Client: How does a binder grip a site made largely of loops, where backbone groups want hydrogen bonds and greasy side chains lie near acidic ones? The target is a flavodoxin-like domain-containing protein from Colwelliaceae, possibly a single domain of it.

Target sequence: MSSFQIIVGSMLGGTEYVAEAAEEVLIEQGHTTKIHFKPNFSEISQDDQIWLFCTSTHGAGDFPENIENFIHDLKNYDQDLEDLNFMIIAVGDSNYDTFCEAGKTLHNIMLEKKSKPINDIFTIDMVAIDDPEEAAANWIRSNLDRFNDHL

Starting minibinder: MSLLEKVLEIMKELLKEEFKEAVKEGKSMDELPKFIARQAAEKMDVVREKYPKLRIEPEDIKQVIRDIVREVGFSEEETEEFIKYFIPYFY

Predicted starting complex, target first:
């Protein structure tokens, strides 16, 4: 059993539903979760946590506006996150050159903070997939053994 | 008329006013999609606070925006161009 902080980057709700589907599976499997639709870095627990990011990409590879302050605070945080593990679900549209660029940037920021990825970035291509919520749920189910090793 | 249909109609009328004002103020096609997405997100925040169980799909918002762009006088080609630049903001 692990504790998850689910950190969402979304303006108009599509990625919020993806994050809720992932949360539902984590809860069904006996994990504890807290979901942040307007994430505030100082309010998000680090101790004995897995951070699950769910973010789309806007503009020319930008973060959604709701997560911009979190990203700013994360980048300026003066401590390493060596004991923190993270996962990323990146939502995008492969018709754009900036496909999932925010998720890739976030991955690099977390590595610079010495945090440890549990797995590779999971990408959801909204033009290729019929049910992005089911895709997220199935990906969480496929990775449950990795969460047991975190403890 | 369902609650979803009522909410989407109100959002459409409010966003149409914002769109018309932005065009009158001279916002370019480079600026309009981001501006309207910000306005839509603000209205979505209000809706989610008031109706936390109401599910609004990306396709619902896409249709609202398509309807607005047509109603303000864009051609079908201009409407599809606008929607192309707007799509990433649903996610």
């Amino acid at each position: 059993m692990s504790s998850f902080q689910i950190i969402v980057g979304s303006m108009l709700g599509g990625t919020e539903y993806v994050a809720e589907a992932a949360e539902e599976v984590l809860i069904e499997q006996g994990h504890t979760t807290k979901i942040h639709f307007k994430p505030n870095f100082s309010e998000i627990s680090q101790d004995d946590q897995i951070w699950l990011f769910c973010t789309s990409t806007h503009g020319a590879g930008d973060f959604p506006e709701n997560i911009e302050n979190f990203i700013h605070d994360l980048k300026n945080y003066d401590q390493d996150l060596e004991d923190l593990n993270f996962m990323i679900i990146a939502v995008g549209d492969s018709n754009y050159d900036t496909f999932c660029e925010a998720g890739k940037t976030l991955h690099n920021i977390m590595l610079e903070k010495k945090s440890k990825p549990i797995n590779d970035i999971f990408t959801i291509d909204m033009v290729a997939i019929d049910d992005p919520e089911e895709a997220a749920a199935n990906w969480i189910r496929s990775n449950l053994d990795r969460f047991n090793d975190h403890l | 008329m369902s609650l979803l249909e009522k909410v989407l109609e109100i959002m459409k009328e409010l966003l149409k006013e914002e769109f018309k004002e932005a065009v009158k103020e001279g916002k370019s096609m480079d600026e309009l999609p981001k501006f309207i997405a910000r306005q839509a997100a603000e209205k979505m925040d209000v809706v989610r606070e008031k109706y936390p169980k109401l599910r609004i799909e990306p396709e619902d918002i896409k249709q609202v925006i398509r309807d607005i762009v047509r109603e303000v006088g864009f051609s079908e080609e201009e409407t599809e161009e606008f929607i192309k630049y707007f799509i990433p903001y649903f996610y």

Consultant: It has to match each kind of chemistry within a small space. All structures and binding effects here are predicted by computation, not measured in a laboratory.

Client: Take K84F, in the binder's helix 4. The lysine's backbone hydrogen-bonds to target Y96.

Consultant: Computed binding is about level, so the start remains the baseline. F84 keeps the bond and lays its ring against Y96, while binder P88 bonds to target H58 and binder F90 meets target L12. Extra contacts need not bring a gain.

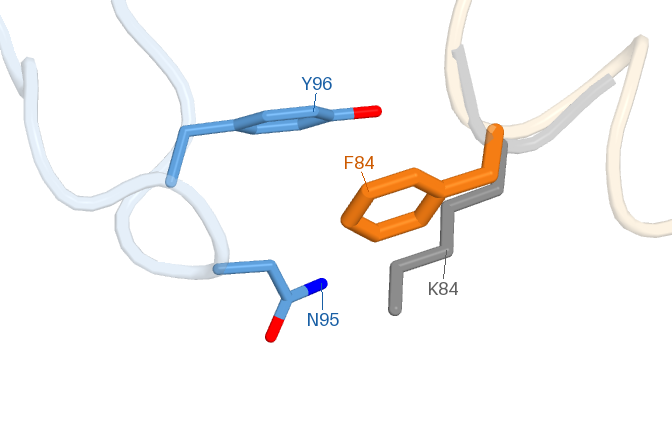
K84F beside target N95 and Y96, with the old side chain gray, the new one orange and target residues blue. Throughout, dashed lines are the polar contacts of just the one model drawn; the description keeps to bonds found in a majority of the models.

Client: What about K84R, at that same contact with target Y96?

Consultant: It ranks about the same and is not kept. The bond persists, as one made by the backbone can when the side chain changes.

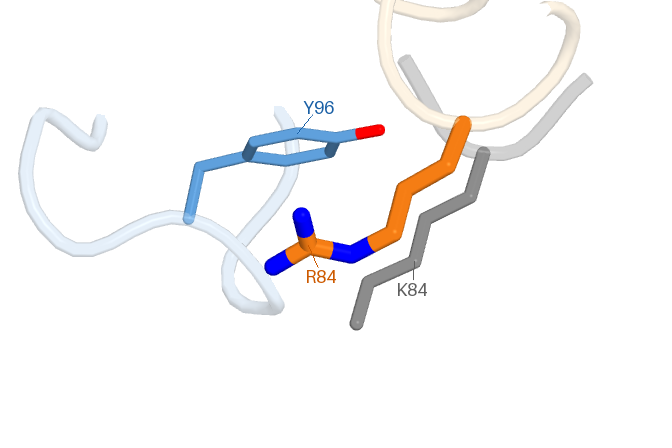
K84R beside target Y96.

Client: Next come K34R, I87N, F90W and Y91Q. K34 in helix 2 has no stable contact. In helix 4, I87 grazes target D93 and Y96, and F90 bonds backbone to backbone with target G14. The terminal Y91 bonds through its backbone to target S10 and T15 and rests against V91, D93 and M126.

Consultant: The variant ranks far worse and is dropped. It cannot be placed reliably on the target. Losing the tyrosine ring or crowding position 90 could be responsible, but the edits cannot be separated.

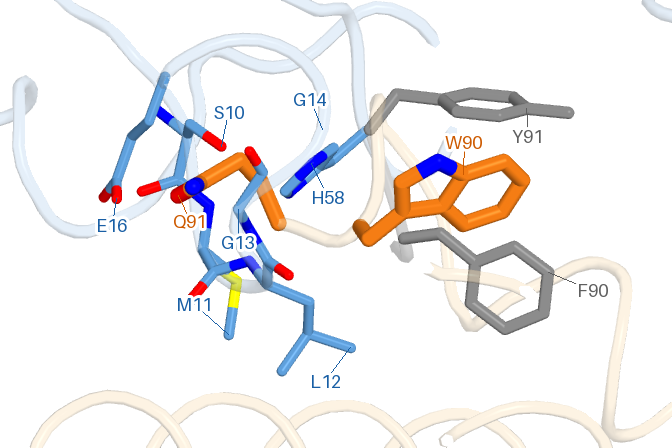
Y91Q and F90W, laid onto the earlier design's pose, near target S10 to G14, E16 and H58.

Client: And F90L alone, where the binder's backbone meets target G14?

Consultant: This edit is predicted to strengthen binding and enters the baseline. The G14 bond stays, binder A40 and I61 now touch target L12, and the backbone of binder P88 bonds to target H58. The smaller leucine may let its neighbors settle closer.

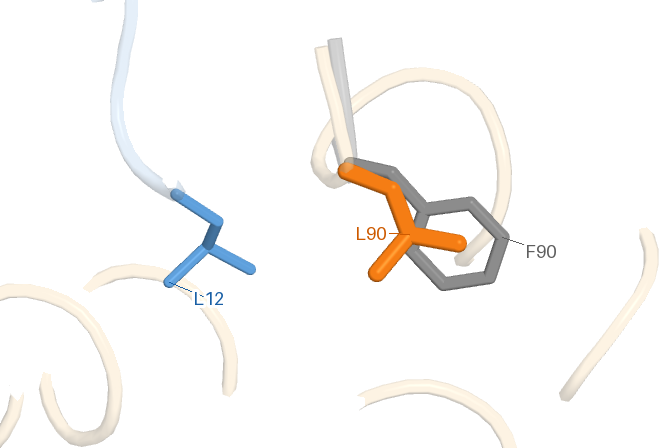
F90L beside target L12.

Client: Suppose that leucine, with its backbone bond to target G14, is replaced through L90M.

Consultant: The ranking hardly moves, and L90 stays. Methionine only brushes target L12 and G13. The G14 bond and the contacts just gained disappear, but binder P58, I87 and Y89 reach target G14, Y96 and G59, respectively, which may compensate.

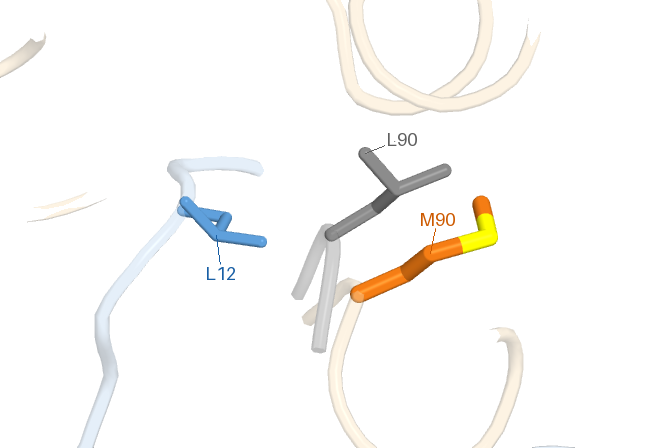
L90M beside target L12.

Client: How does K84V fare? The lysine still offers target Y96 just a backbone bond.

Consultant: The calculation has no real preference, so the baseline stands. Valine preserves that bond and adds no contact.

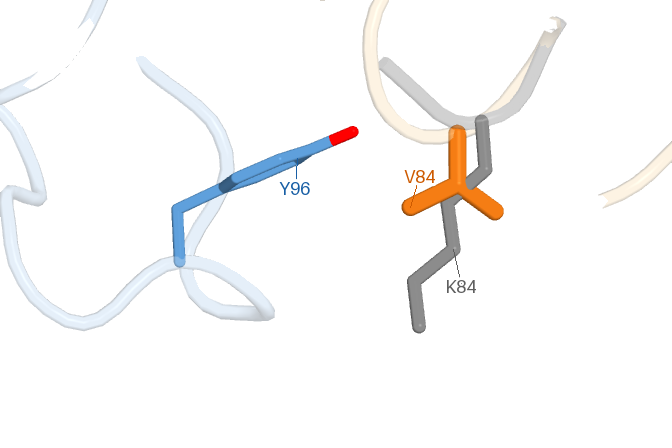
K84V beside target Y96.

Client: Consider R38W, R48W, R55K and I61Y. R38 and R48 in helix 2 form salt bridges with target E65 and E16. Loop residue R55 pairs with target E133 and leans on Y17, while I61 in helix 3 touches target L12.

Consultant: Computed binding goes down, and the set is discarded. K55 and Y61 retain their predecessors' contacts. W38 lies against target M11 and E65, and W48 only skims L12, G13 and Y17. Losing charge pairing with the glutamates is a plausible cause, though no edit is isolated.

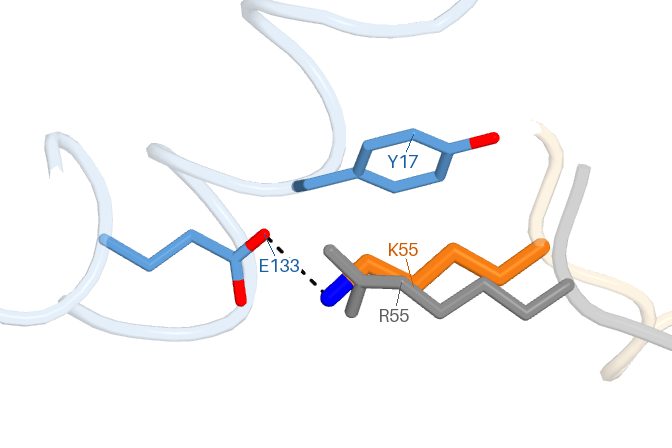
R55K beside target Y17 and E133.

Client: What of Q39K? This helix 2 glutamine has no lasting contact with the target.

Consultant: Predicted binding is essentially unchanged, and Q39 stays. Lysine finds no partner either, so its charge probably sits too far away to matter.

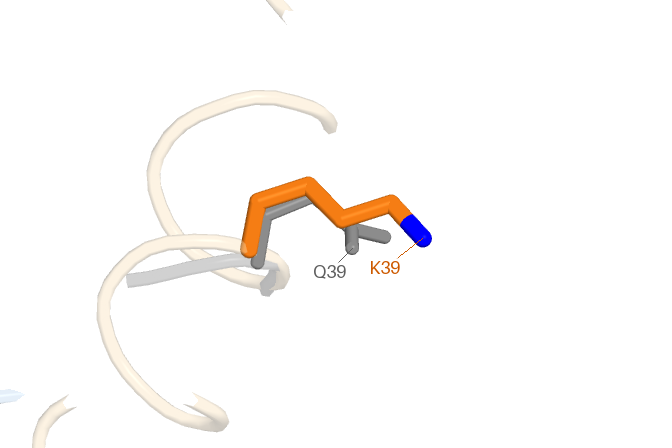
Q39K, with no target residue close enough to be drawn.

Client: Another trial combines A41L, I56Y, K84S and F86S. A41 in helix 2 touches target M11, and F86 in helix 4 touches target L12. The backbones of loop residue I56 and of K84 bond to target Y17 and Y96.

Consultant: The calculation strongly disfavors this set, so the baseline holds. No dependable bound arrangement emerges. Serine may strip nonpolar cover from target L12, or the larger residues at 41 and 56 may fit poorly, but that is conjecture.

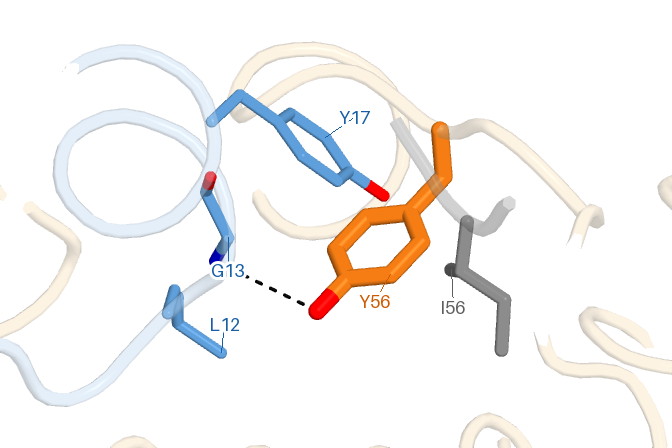
I56Y near target L12, G13 and Y17.

Client: What does K84F do with L90 in place? The lysine again has only its backbone bond to target Y96.

Consultant: Here computed binding goes up, and F84 joins the baseline. It keeps the bond and adds ring contact with Y96. Binder I87 also settles against Y96, and binder Y91 gains a hydrogen bond and close contact with target D93. Since this edit is neutral alongside F90, its value seems to depend on how position 90 seats the helix.

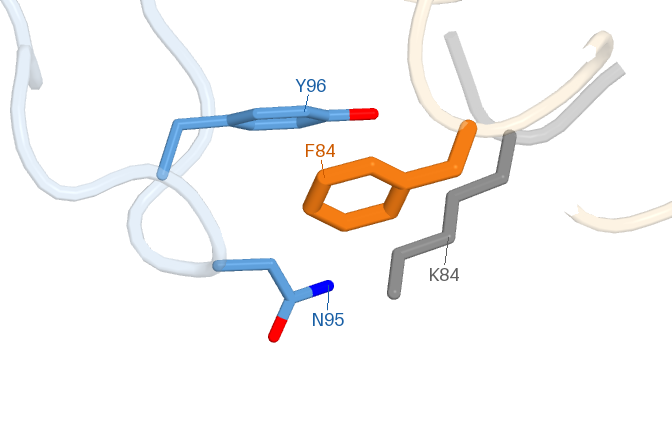
K84F in the L90 design, beside target N95 and Y96.

Client: Now take F84K, F86L, I87R and Y89D, all in helix 4. F84 and I87 lie against target Y96, F86 against target L12, and Y89 against target H58.

Consultant: That design is predicted to bind far worse and is set aside. R87 forms a salt bridge with target D93, and D89 bonds to the backbone of target G59 while still touching H58. However, K84 keeps only its backbone bond, L86 and I61 lose target L12, and the backbone bonds from P88 to target H58 and L90 to target G14 vanish. The new polar links apparently cannot repay those losses.

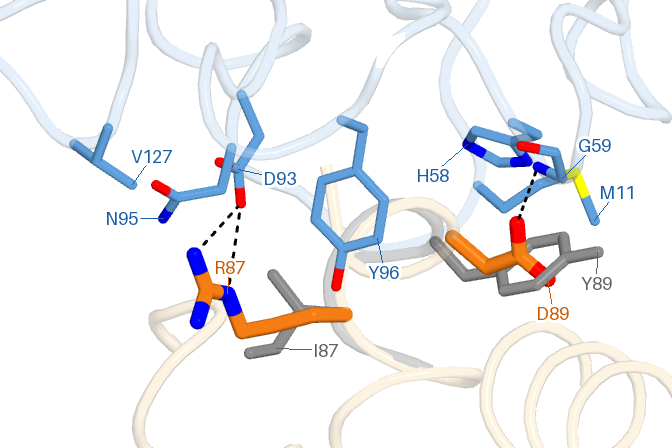
Y89D and I87R among target residues including H58, G59, D93 and Y96.

Client: How about K6E, K34L, M44Y and I87V? K6 in helix 1 has no regular partner. In helix 2, K34 grazes target E65 and M44 grazes target L12. I87 rests on target Y96.

Consultant: The combination ranks better and becomes the baseline. E6, L34 and V87 behave much like the residues they replace. Y44 fits against target L12 and G13 and hydrogen-bonds to E16 and Y17, while binder R48 adds a salt bridge with target E20. Tyrosine is the likeliest contributor, offering a ring to the loop and a hydroxyl to polar neighbors, but this trial does not isolate it.

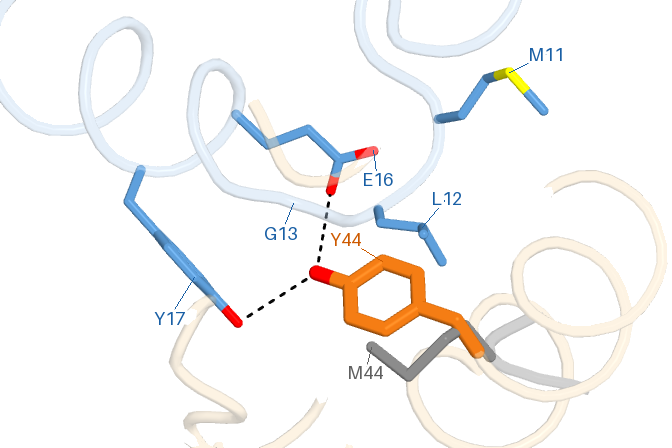
M44Y beside target M11, L12, G13, E16 and Y17.

Client: Then there are D30K, Y44Q, P88A and Y89D. Loop residue D30 has no stable contact, and Y44 has those just described. P88 bonds to target H58 and touches Y96, and Y89 lies against H58.

Consultant: Computed binding goes down sharply, so none is kept. K30 finds no partner. Q44 touches target L12 and bonds to its backbone, but loses G13, E16 and Y17. A88 and D89 both bond to the backbone of target G59, while the salt bridge to target E20 is among the losses. Removing the tyrosine rings may be the cost. Y89D appears in both this and another much poorer variant, though never alone.

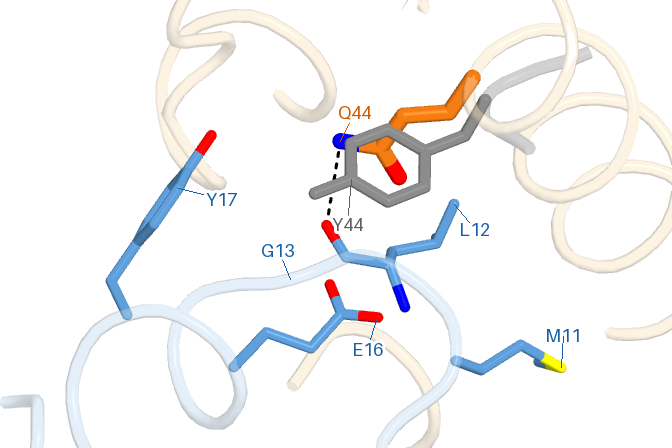
Y44Q beside target M11, L12, G13, E16 and Y17.

Client: What happens with A40Y? This helix 2 alanine sits against target L12.

Consultant: It is predicted to weaken binding greatly, and A40 stays. Tyrosine still touches L12, and binder L90 now does too, but binder I61 and F86 lose L12 and A41 loses target M11. The bulky ring probably wedges the surfaces apart.

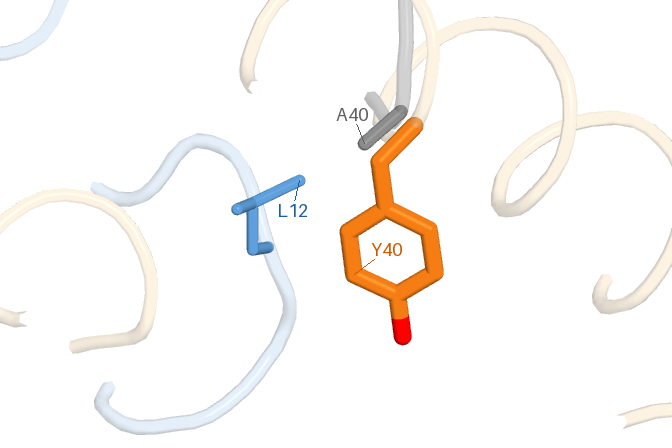
A40Y beside target L12.

Client: And A41Y next door, where the alanine touches target M11?

Consultant: It ranks about even with the baseline and is not adopted. Y41 keeps M11 and also reaches target N66. There seems to be room for a ring here, but little reward.

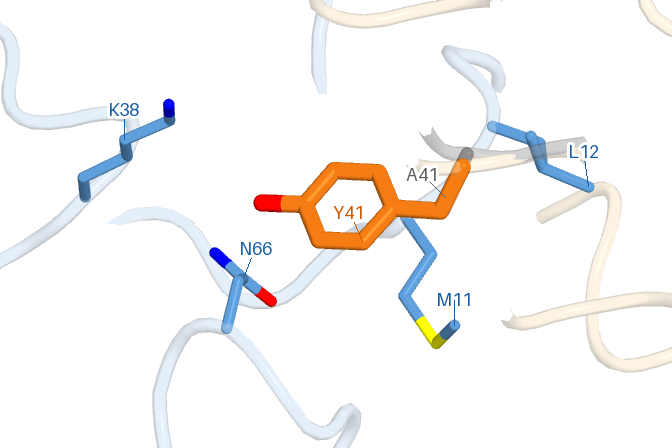
A41Y near target M11, L12, K38 and N66.

Client: Which design ranks best overall?

Consultant: The one carrying K6E, K34L, M44Y, K84F, I87V and F90L. It is predicted to bind far better than the start, with a confidently modelled interface.

Its sequence: MSLLEEVLEIMKELLKEEFKEAVKEGKSMDELPLFIARQAAEKYDVVREKYPKLRIEPEDIKQVIRDIVREVGFSEEETEEFIFYFVPYLY

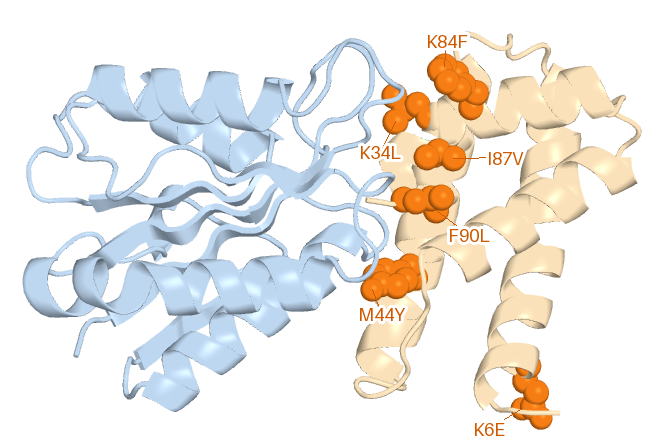
The whole final complex, with the target pale blue, the binder pale orange and side chains that differ from the start as orange spheres.

Client: So what does this target want from a binder?

Consultant: The predictions favor a snug nonpolar surround for target L12, built from binder A40, Y44, I61 and F86, with position 40 kept small and Y44 also bonding to target E16 and Y17. Binder F84, V87 and P88 cover target Y96, and binder Y89 meets target H58. Leucine is favored over phenylalanine at 90, with methionine about equal to leucine where tried. The terminal Y91 ties its backbone to target S10 and T15 and sets its ring against D93 and M126.

Around that core, the favored design pairs charges: binder R38 with target E65, R48 with E16 and E20, R55 with E133, and D45 with K38. The clearest thing to avoid is bulk at 40. The predictions also disfavor trading interface aromatics for small polar residues, or salt-bridging arginines for tryptophan, though that evidence comes only from combined edits.